# Nanobody replacements against a Hymenobacter TonB C-terminal domain-containing protein

The target is a TonB C-terminal domain-containing protein from Hymenobacter sp. DG25B.

Target sequence: MRQNYQTYQSLASTVTLRFRIIIMPDGSIKSSDLLDKEFSTDGTEYSSESSLLLEKEARKAIGTLRFAPANRQDTLLLPMKFNIQ

Starting nanobody, numbered sequentially along the chain: DVQLVESGGGSVQAGGSLRLSCAASGKTDSINYMGWFRQAPGKEREGVAAGEVGGPGTYYADSVKGRFTVSLDNAENTVYLQMNSLKPEDTALYYCAAKVITPISGVVFNVKKYWGQGTQVTVSS

Computed backbone of the complex, before any changes:
């Protein structure tokens, strides 16, 4: 399907949410903490409400992750990027 | 591929109530969130309230907490905004919005927003 190019299109706004994920030895997730939010555009498209919805979606995606068992607790630093179109 | 039609706007005296409705049609099974934005003359569009489709999440701007309630009817693909204790500063064009969030990879997502045409709410003192 061809894209309609009538509307102005710049490199879209992006939101990057960076999480710290603590993984227990059995592979289950102990915690997921949002460490940082990064916006690539000015604040006109940003609102605390919009950021919260993206955070919830990110946490849902994190909840689907499965990790192999290991000998100790692990920490994963996970950037999750949202392209606003 | 998603169309949104608002209704329920109108004029009311301060302290009154209105209920807005927005029906979605098209590819509605992919919608993650539905909600409401508003724009007063000379101001930027601002988020008012939103609800999670298929889940319990609701979100409100601080200025409307306790007065406005968002709710969704998933069977009808319809979001509502119950507006109580209305104030003149609530006067604005209210837009229904829907967000579709599509994973590109495990950590990268596309967010597409759809907008209705807006319904006017006017609150007189």
């Amino acid at each position: 399907m061809r894209q309609n190019y009538q509307t102005y299109q710049s490199l879209a706004s992006t939101v990057t949410l960076r999480f710290r994920i603590i993984i227990m030895p059995d592979g289950s997730i102990k915690s997921s903490d949002l460490l940082d939010k990064e916006f690539s555009t000015d604040g006109t498209e940003y609102s605390s409400e919009s950021s919260l919805l993206l955070e919830k979606e990110a946490r849902k995606a994190i909840g689907t992750l499965r990790f192999a068992p290991a000998n100790r607790q692990d920490t994963l630093l996970l950037p999750m990027k949202f392209n606003i179109q | 591929d998603v169309q949104l039609v608002e209704s329920g706007g109108g004029s009311v005296q301060a302290g009154g109530s209105l209920r807005l409705s927005c029906a979605a049609s098209g590819k509605t099974d992919s919608i993650n969130y539905m909600g409401w934005f508003r724009q007063a003359p000379g101001k930027e569009r601002e988020g008012v309230a939103a609800g999670e489709v298929g889940g319990p999440g609701t979100y409100y701007a601080d200025s409307v907490k306790g007065r406005f309630t968002v709710s969704l009817d998933n069977a009808e693909n319809t979001v509502y905004l119950q507006m109580n204790s209305l104030k003149p500063e609530d006067t604005a064009l209210y837009y229904c919005a829907a967000k579709v969030i599509t994973p590109i990879s495990g950590v990268v997502f596309n967010v597409k927003k759809y907008w209705g045409q807006g319904t006017q709410v006017t609150v007189s003192s």

All structures and binding effects here are computed, and would need confirming by experiment.

## Y59S and V111T

The replacements Y59S and V111T seem to hurt predicted binding. In the parent sequence, Tyr59 of CDR2 lies against Leu53 and Lys56 on a target helix. Val111 of CDR3 pairs its backbone with Asn83 and Gln85 of a target strand, while its side chain meets Phe82 and Ile84.

The candidate cannot be placed reliably, so its contacts are unknown. Serine gives up the ring and threonine brings a hydroxyl to a greasy patch, and either could be costly.

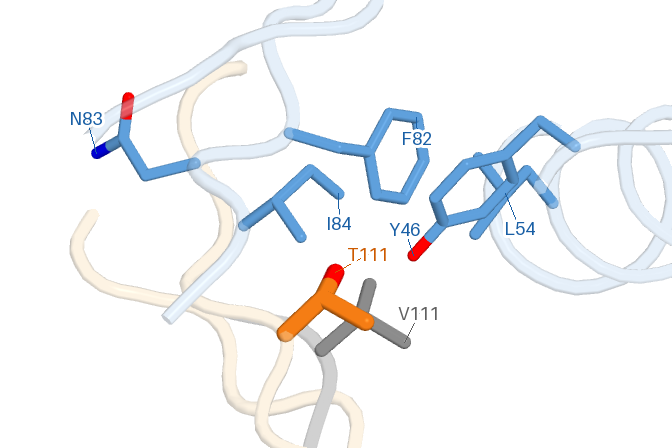
V111T near target Phe82, Asn83 and Ile84, with the old side chain gray, the new one orange and target residues blue. The close-ups each come from a single predicted structure, whose polar contacts are dashed; the text goes by what most predictions agree on, which may be fewer bonds.

## Y59L and N110F

With Y59L and N110F, predicted recognition of the target is poorer than in the parent sequence. Binder Asn110 normally hydrogen-bonds to target Asn83 and rests against Gln85, a polar setting where phenylalanine cannot supply the same bond. Leucine at 59 may also cover the helix less well than tyrosine. With no dependable model of the complex, both explanations are tentative.

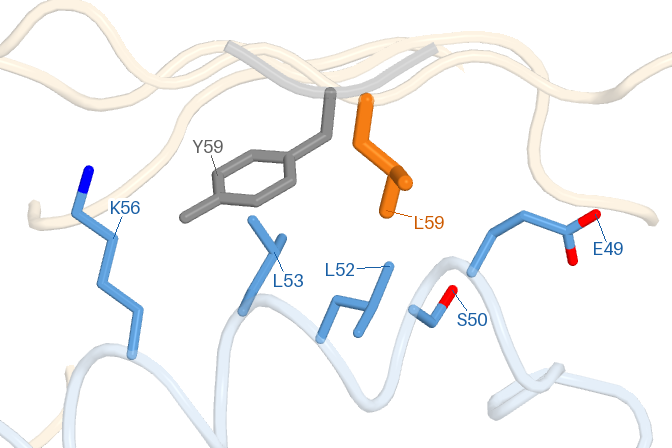
Y59L beside target Leu52, Leu53 and Lys56.

## F109E and V111S

The F109E and V111S candidate is expected to bind much worse. Binder Phe109 ties two parts of the target together: its ring contacts Ala61 on the helix and Met80 and Phe82 on the strand, and its backbone bonds to Lys81 and Asn83. No convincing placement emerges for the candidate. A carboxylate here and a small hydroxyl side chain at 111 probably strip CDR3 of much of its hydrophobic grip.

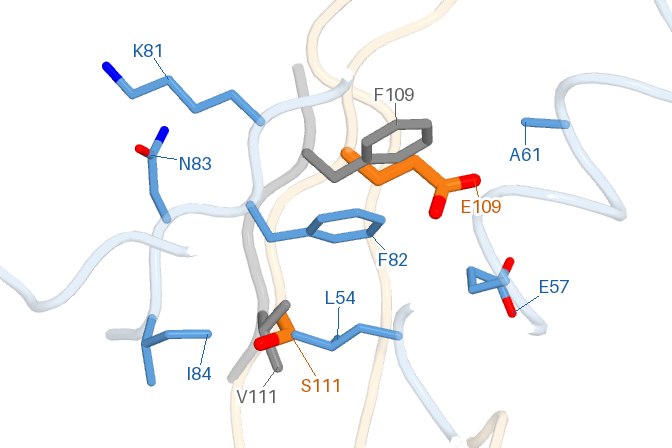
F109E and V111S laid onto the parent's pose, near target Ala61, Phe82 and Ile84.

## N110M and V111I

According to the prediction, N110M and V111I make the binder far worse at holding the target. Methionine lacks the amide that bonds to target Asn83. Isoleucine keeps valine's character, but its extra carbon might crowd target Phe82 and Ile84. The binding geometry is too uncertain to say which matters.

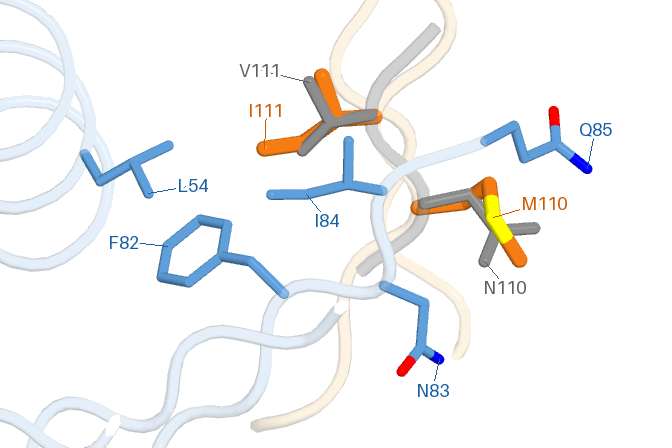
N110M and V111I alongside target Phe82, Asn83, Ile84 and Gln85.

## I101R and I104F

As for I101R and I104F, the binder ends up with much weaker predicted binding. In the parent's CDR3, Ile101 sits against target Glu57 and Phe82, while Ile104 only grazes Asn83. Arginine might look a natural partner for the glutamate, but it also puts a long, charged group beside an aromatic ring. That mismatch or the added bulk at 104 could be responsible, and there is no trustworthy pose to decide between them.

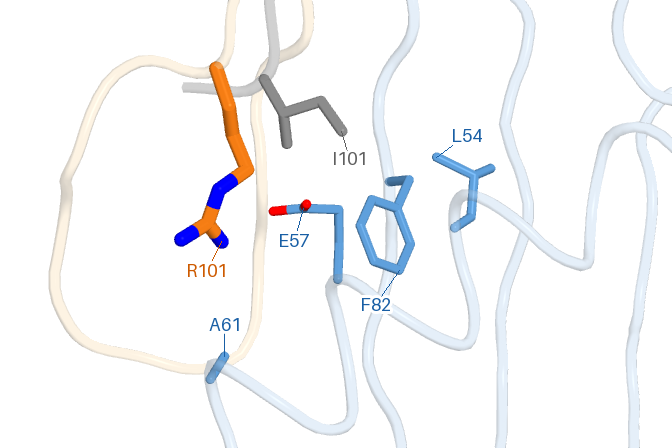
I101R among target Leu54, Glu57, Ala61 and Phe82.

## K99R and G106P

The CDR3 pair K99R and G106P seems to help binding in the model. Binder Lys99 hydrogen-bonds to target Ser50, whereas Arg99 makes only light contact with Tyr46, Ser50 and Leu53. Gly106 just brushes target Met80, and Pro106 extends that light touch to Ala61 and Leu65.

These contacts hardly explain the gain. Proline may steady the loop while offering a little nonpolar surface, but its effect is not separated from arginine's. Both replacements enter the parent sequence.

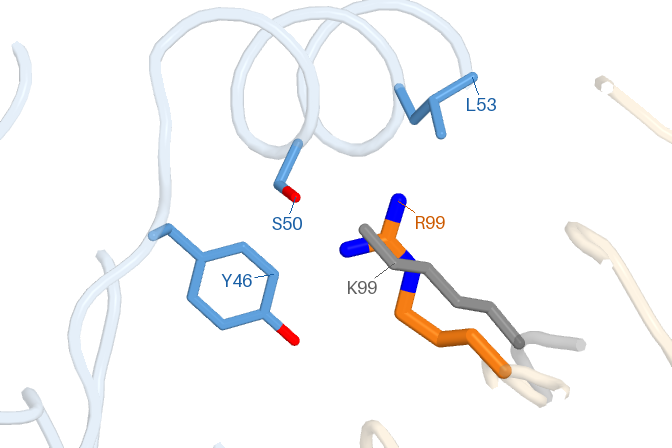
K99R near target Tyr46, Ser50 and Leu53.

## V108W and F109M

With V108W and F109M, computed recognition falls below that of the parent sequence. Trp108 lies against target Lys81 and Asn83, which valine scarcely reaches, and binder Pro106 settles onto Leu65. Met109 keeps the backbone bonds and the contact with target Phe82, but loses Ala61 and Met80. Binder Ile101 also comes away from Phe82. The added contacts apparently do not make up for a looser fit between helix and strand.

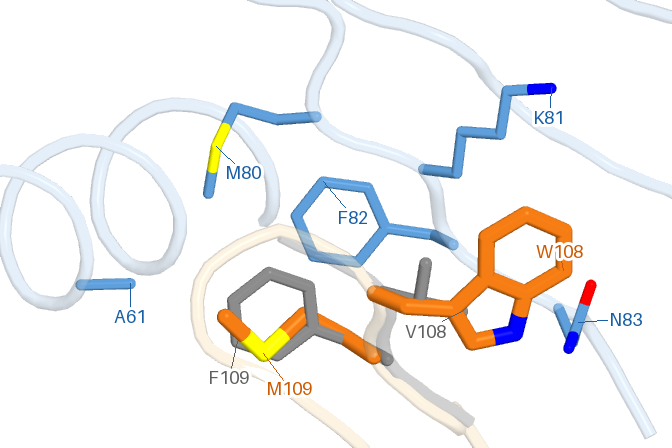
V108W and F109M with target Ala61, Met80, Lys81, Phe82 and Asn83.

## N32Y and F109D

Combining N32Y with F109D gives a candidate predicted to bind far worse. Asn32 in CDR1 is at the fringe of the interface, just reaching target Glu57, whereas Phe109 is central. The model finds no reliable arrangement. As with glutamate earlier, the likely problem is an acid at 109 facing target Ala61, Met80 and Phe82, though the tyrosine may contribute.

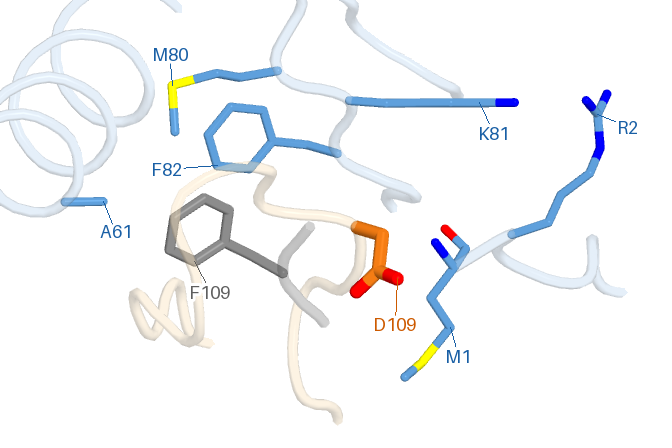
F109D near target Ala61, Met80 and Phe82.

## Y59W and I101R

The prediction has Y59W and I101R holding the target much less well. In the current parent, Tyr59 lies against target Glu49 and Leu53, and tryptophan may be too broad for that spot. Arginine again displaces the isoleucine next to target Glu57 and Phe82, and again the complex cannot be modelled with confidence. The repetition casts suspicion on Arg101, although it is never tested alone.

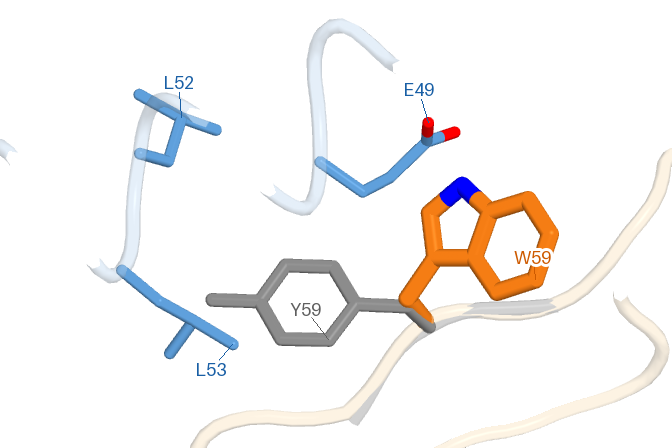
Y59W laid onto the parent's pose, beside target Glu49, Leu52 and Leu53.

## E52R and N110P

As for E52R and N110P, expected binding drops sharply. Glu52 in CDR2 forms salt bridges with target Lys56 and Lys60 in the starting design, though it only skims Lys56 in the current parent. Arginine would bring positive charge toward those lysines. Proline at 110 removes the amide that bonds to target Asn83 and may distort the paired backbone on either side. Neither idea can be checked, since the pose is unresolved.

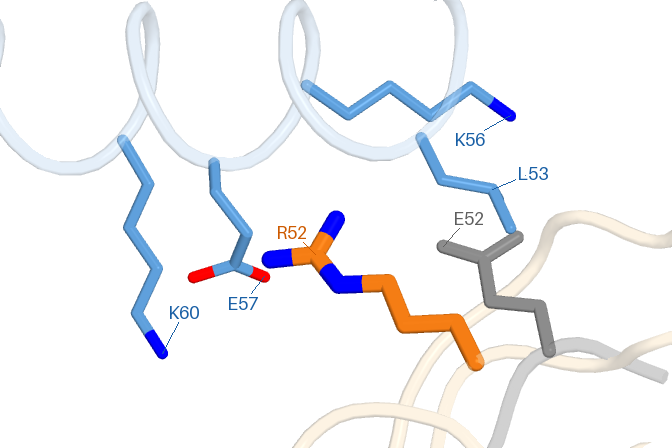
E52R facing target Lys56, Glu57 and Lys60.

## T58K and K113L

T58K together with K113L seems to help predicted binding a great deal. Position 58 in CDR2 has no persistent target contact with either side chain. In CDR3, Lys113 lies against target Ile84, while Leu113 only brushes Ile84 and Gln85.

More happens elsewhere. The backbone of framework Gly47 gains a hydrogen bond to target Ser47, and binder Arg99 gains one to Ser50. Less favorably, binder Glu52 approaches the like-charged target Glu57, and Ile101 leaves Phe82. The nanobody may be seating itself better overall, but the local contacts do not account for so large a gain. Both replacements are carried into the parent sequence.

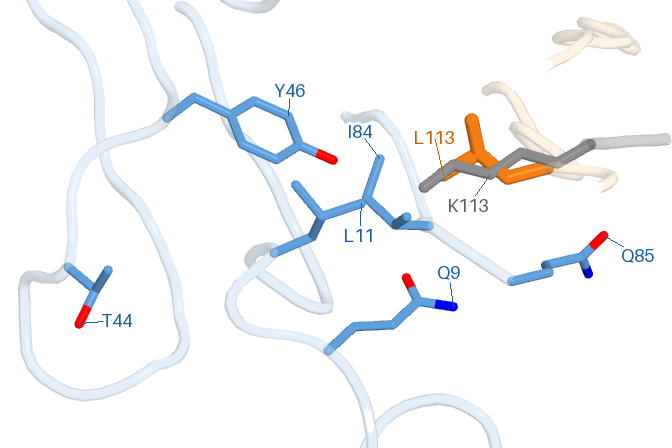
K113L near target Tyr46, Ile84 and Gln85.

## R99F and N110S

In the R99F and N110S candidate, modelled recognition is far poorer than in the parent sequence. By now binder Arg99 does three jobs on the target helix: a salt bridge to Glu49, a hydrogen bond to Ser50 and packing against Leu53. Phenylalanine still contacts Ser50 and Leu53 but makes neither polar bond, and binder Glu46 ends up near target Glu49, acid against acid.

Ser110 hydrogen-bonds to target Gln85 in place of Asn83, and binder Tyr59 loses target Leu52. The missing positive charge at 99 is a plausible major cause.

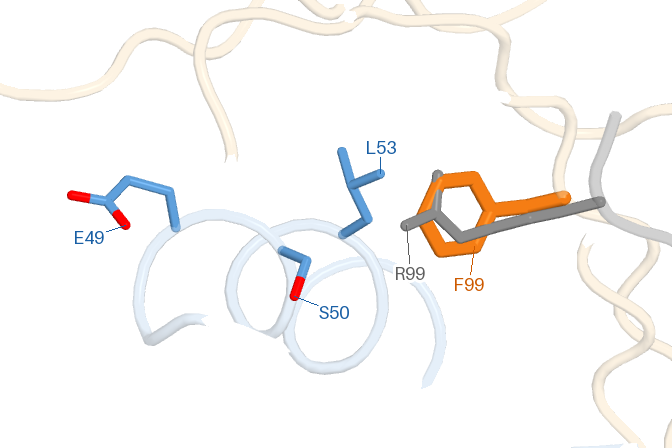
R99F against target Glu49, Ser50 and Leu53.

## R99F and P103A

Paired with P103A, R99F again gives a candidate predicted to bind much worse. Neither proline nor alanine at binder position 103 keeps steady contact with the target. Phe99 retains only target Leu53, and a new contact from binder Ala50 to that leucine brings no rescue. Alanine could alter the loop's shape, but two large losses sharing R99F suggest that this end of the helix needs arginine's polar bonds.

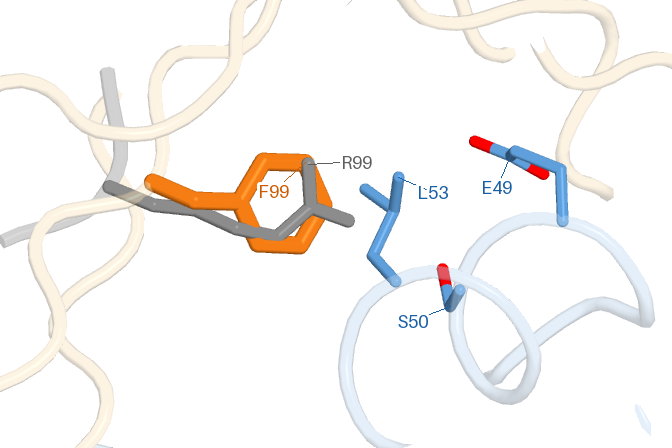
R99F near target Glu49, Ser50 and Leu53.

## Y33P and Y59F

According to the model, Y33P and Y59F leave the binder far less able to hold the target. Tyr33 in CDR1 covers target Leu53 and Glu57 and hydrogen-bonds to the glutamate, while proline keeps only Leu53. The pose shifts, and Phe59 meets target Arg2 instead of Leu52, Leu53 and Lys56.

Binder Gly47 loses its bond to target Ser47, Glu52 swaps Lys60 for Lys56, and Ile101 regains Phe82. The two tyrosines probably help position the nanobody on the helix, but the loss cannot be pinned on either.

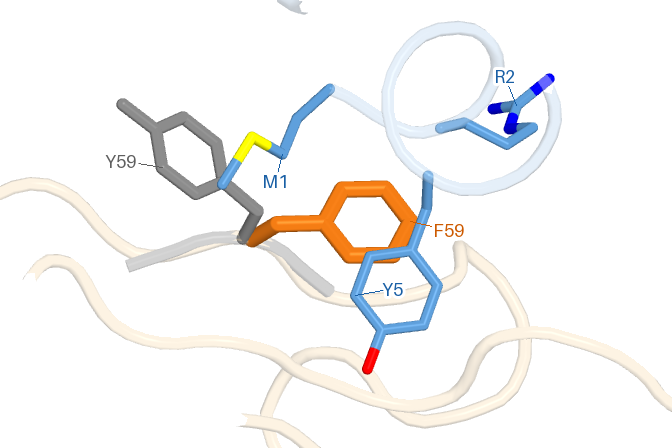
Y59F near target Met1, Arg2 and Tyr5, with the old binder laid onto the new pose.

## Y59V and V111S

As for Y59V and V111S, the binder comes out far weaker in the prediction. Val59 still reaches target Leu52 and Leu53, exchanging Lys56 for Glu49, while binder Arg99 loses its packing against Leu53. Ser111 preserves both backbone bonds to the target strand but gives up Phe82 and Ile84. This suggests that strand pairing needs support from nonpolar side chains, although the change at 59 may share the cost.

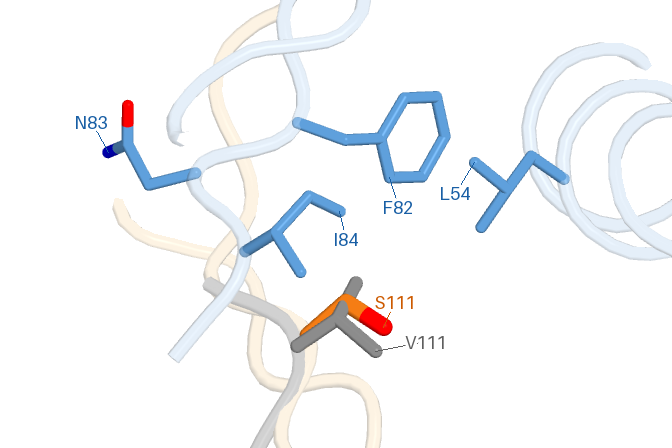
V111S near target Leu54, Phe82, Asn83 and Ile84.

## F109I and L113K

F109I with L113K seems to matter little for predicted binding, and the parent sequence is kept. Like methionine earlier, Ile109 retains the backbone bonds and target Phe82 while losing Ala61 and Met80. The restored Lys113 contacts target Ile84 and forms a salt bridge with Glu45. Binder Glu52 moves away from target Glu57 and switches from Lys60 to Lys56, and Asn110 loses Gln85. Gains and losses may cancel, so neither replacement is necessarily neutral alone.

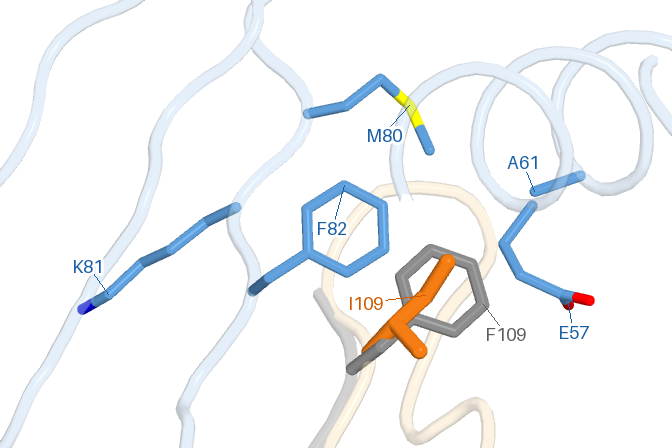
F109I among target Ala61, Met80 and Phe82.

## The resulting design

The best design carries T58K, K99R, G106P and K113L. It has a confidently modelled interface and is predicted to bind far better than the starting nanobody.

Final sequence: DVQLVESGGGSVQAGGSLRLSCAASGKTDSINYMGWFRQAPGKEREGVAAGEVGGPGKYYADSVKGRFTVSLDNAENTVYLQMNSLKPEDTALYYCAARVITPISPVVFNVKLYWGQGTQVTVSS

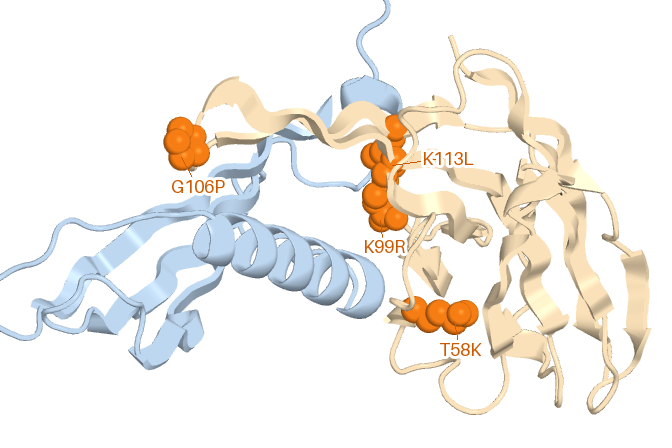
The final complex, with the target pale blue, the binder pale orange and side chains that differ from the start as orange spheres.

## What this target wants from a binder

Along the target strand, the predictions favor backbone pairing from binder positions 107, 109 and 111, backed by hydrophobic side chains. Val107 covers Leu78 and Met80, Phe109 spans Ala61, Met80 and Phe82, and Val111 meets Phe82 and Ile84. Isoleucine at 109 is tolerated alongside Lys113. Asn110 supplies an amide for target Asn83, and every candidate replacing it fares worse.

On the target helix, they favor tyrosines at binder positions 33 and 59 around Leu53, arginine at 99 for Glu49 and Ser50, isoleucine at 101 against Glu57, and an acid at 52 near Lys60. Framework Gly47 and Asp62 add backbone bonds to target Ser47 and Ser48. Pro106, Lys58 and Leu113 belong to favored pairs, though their individual value is unknown.

The predictions argue against acids at binder position 109, small polar residues at 111, arginine at 52 or 101, phenylalanine at 99 and proline at 33 or 110. Since every replacement comes with a partner, these warnings are inferences, firmest where the same chemistry fares badly in different combinations.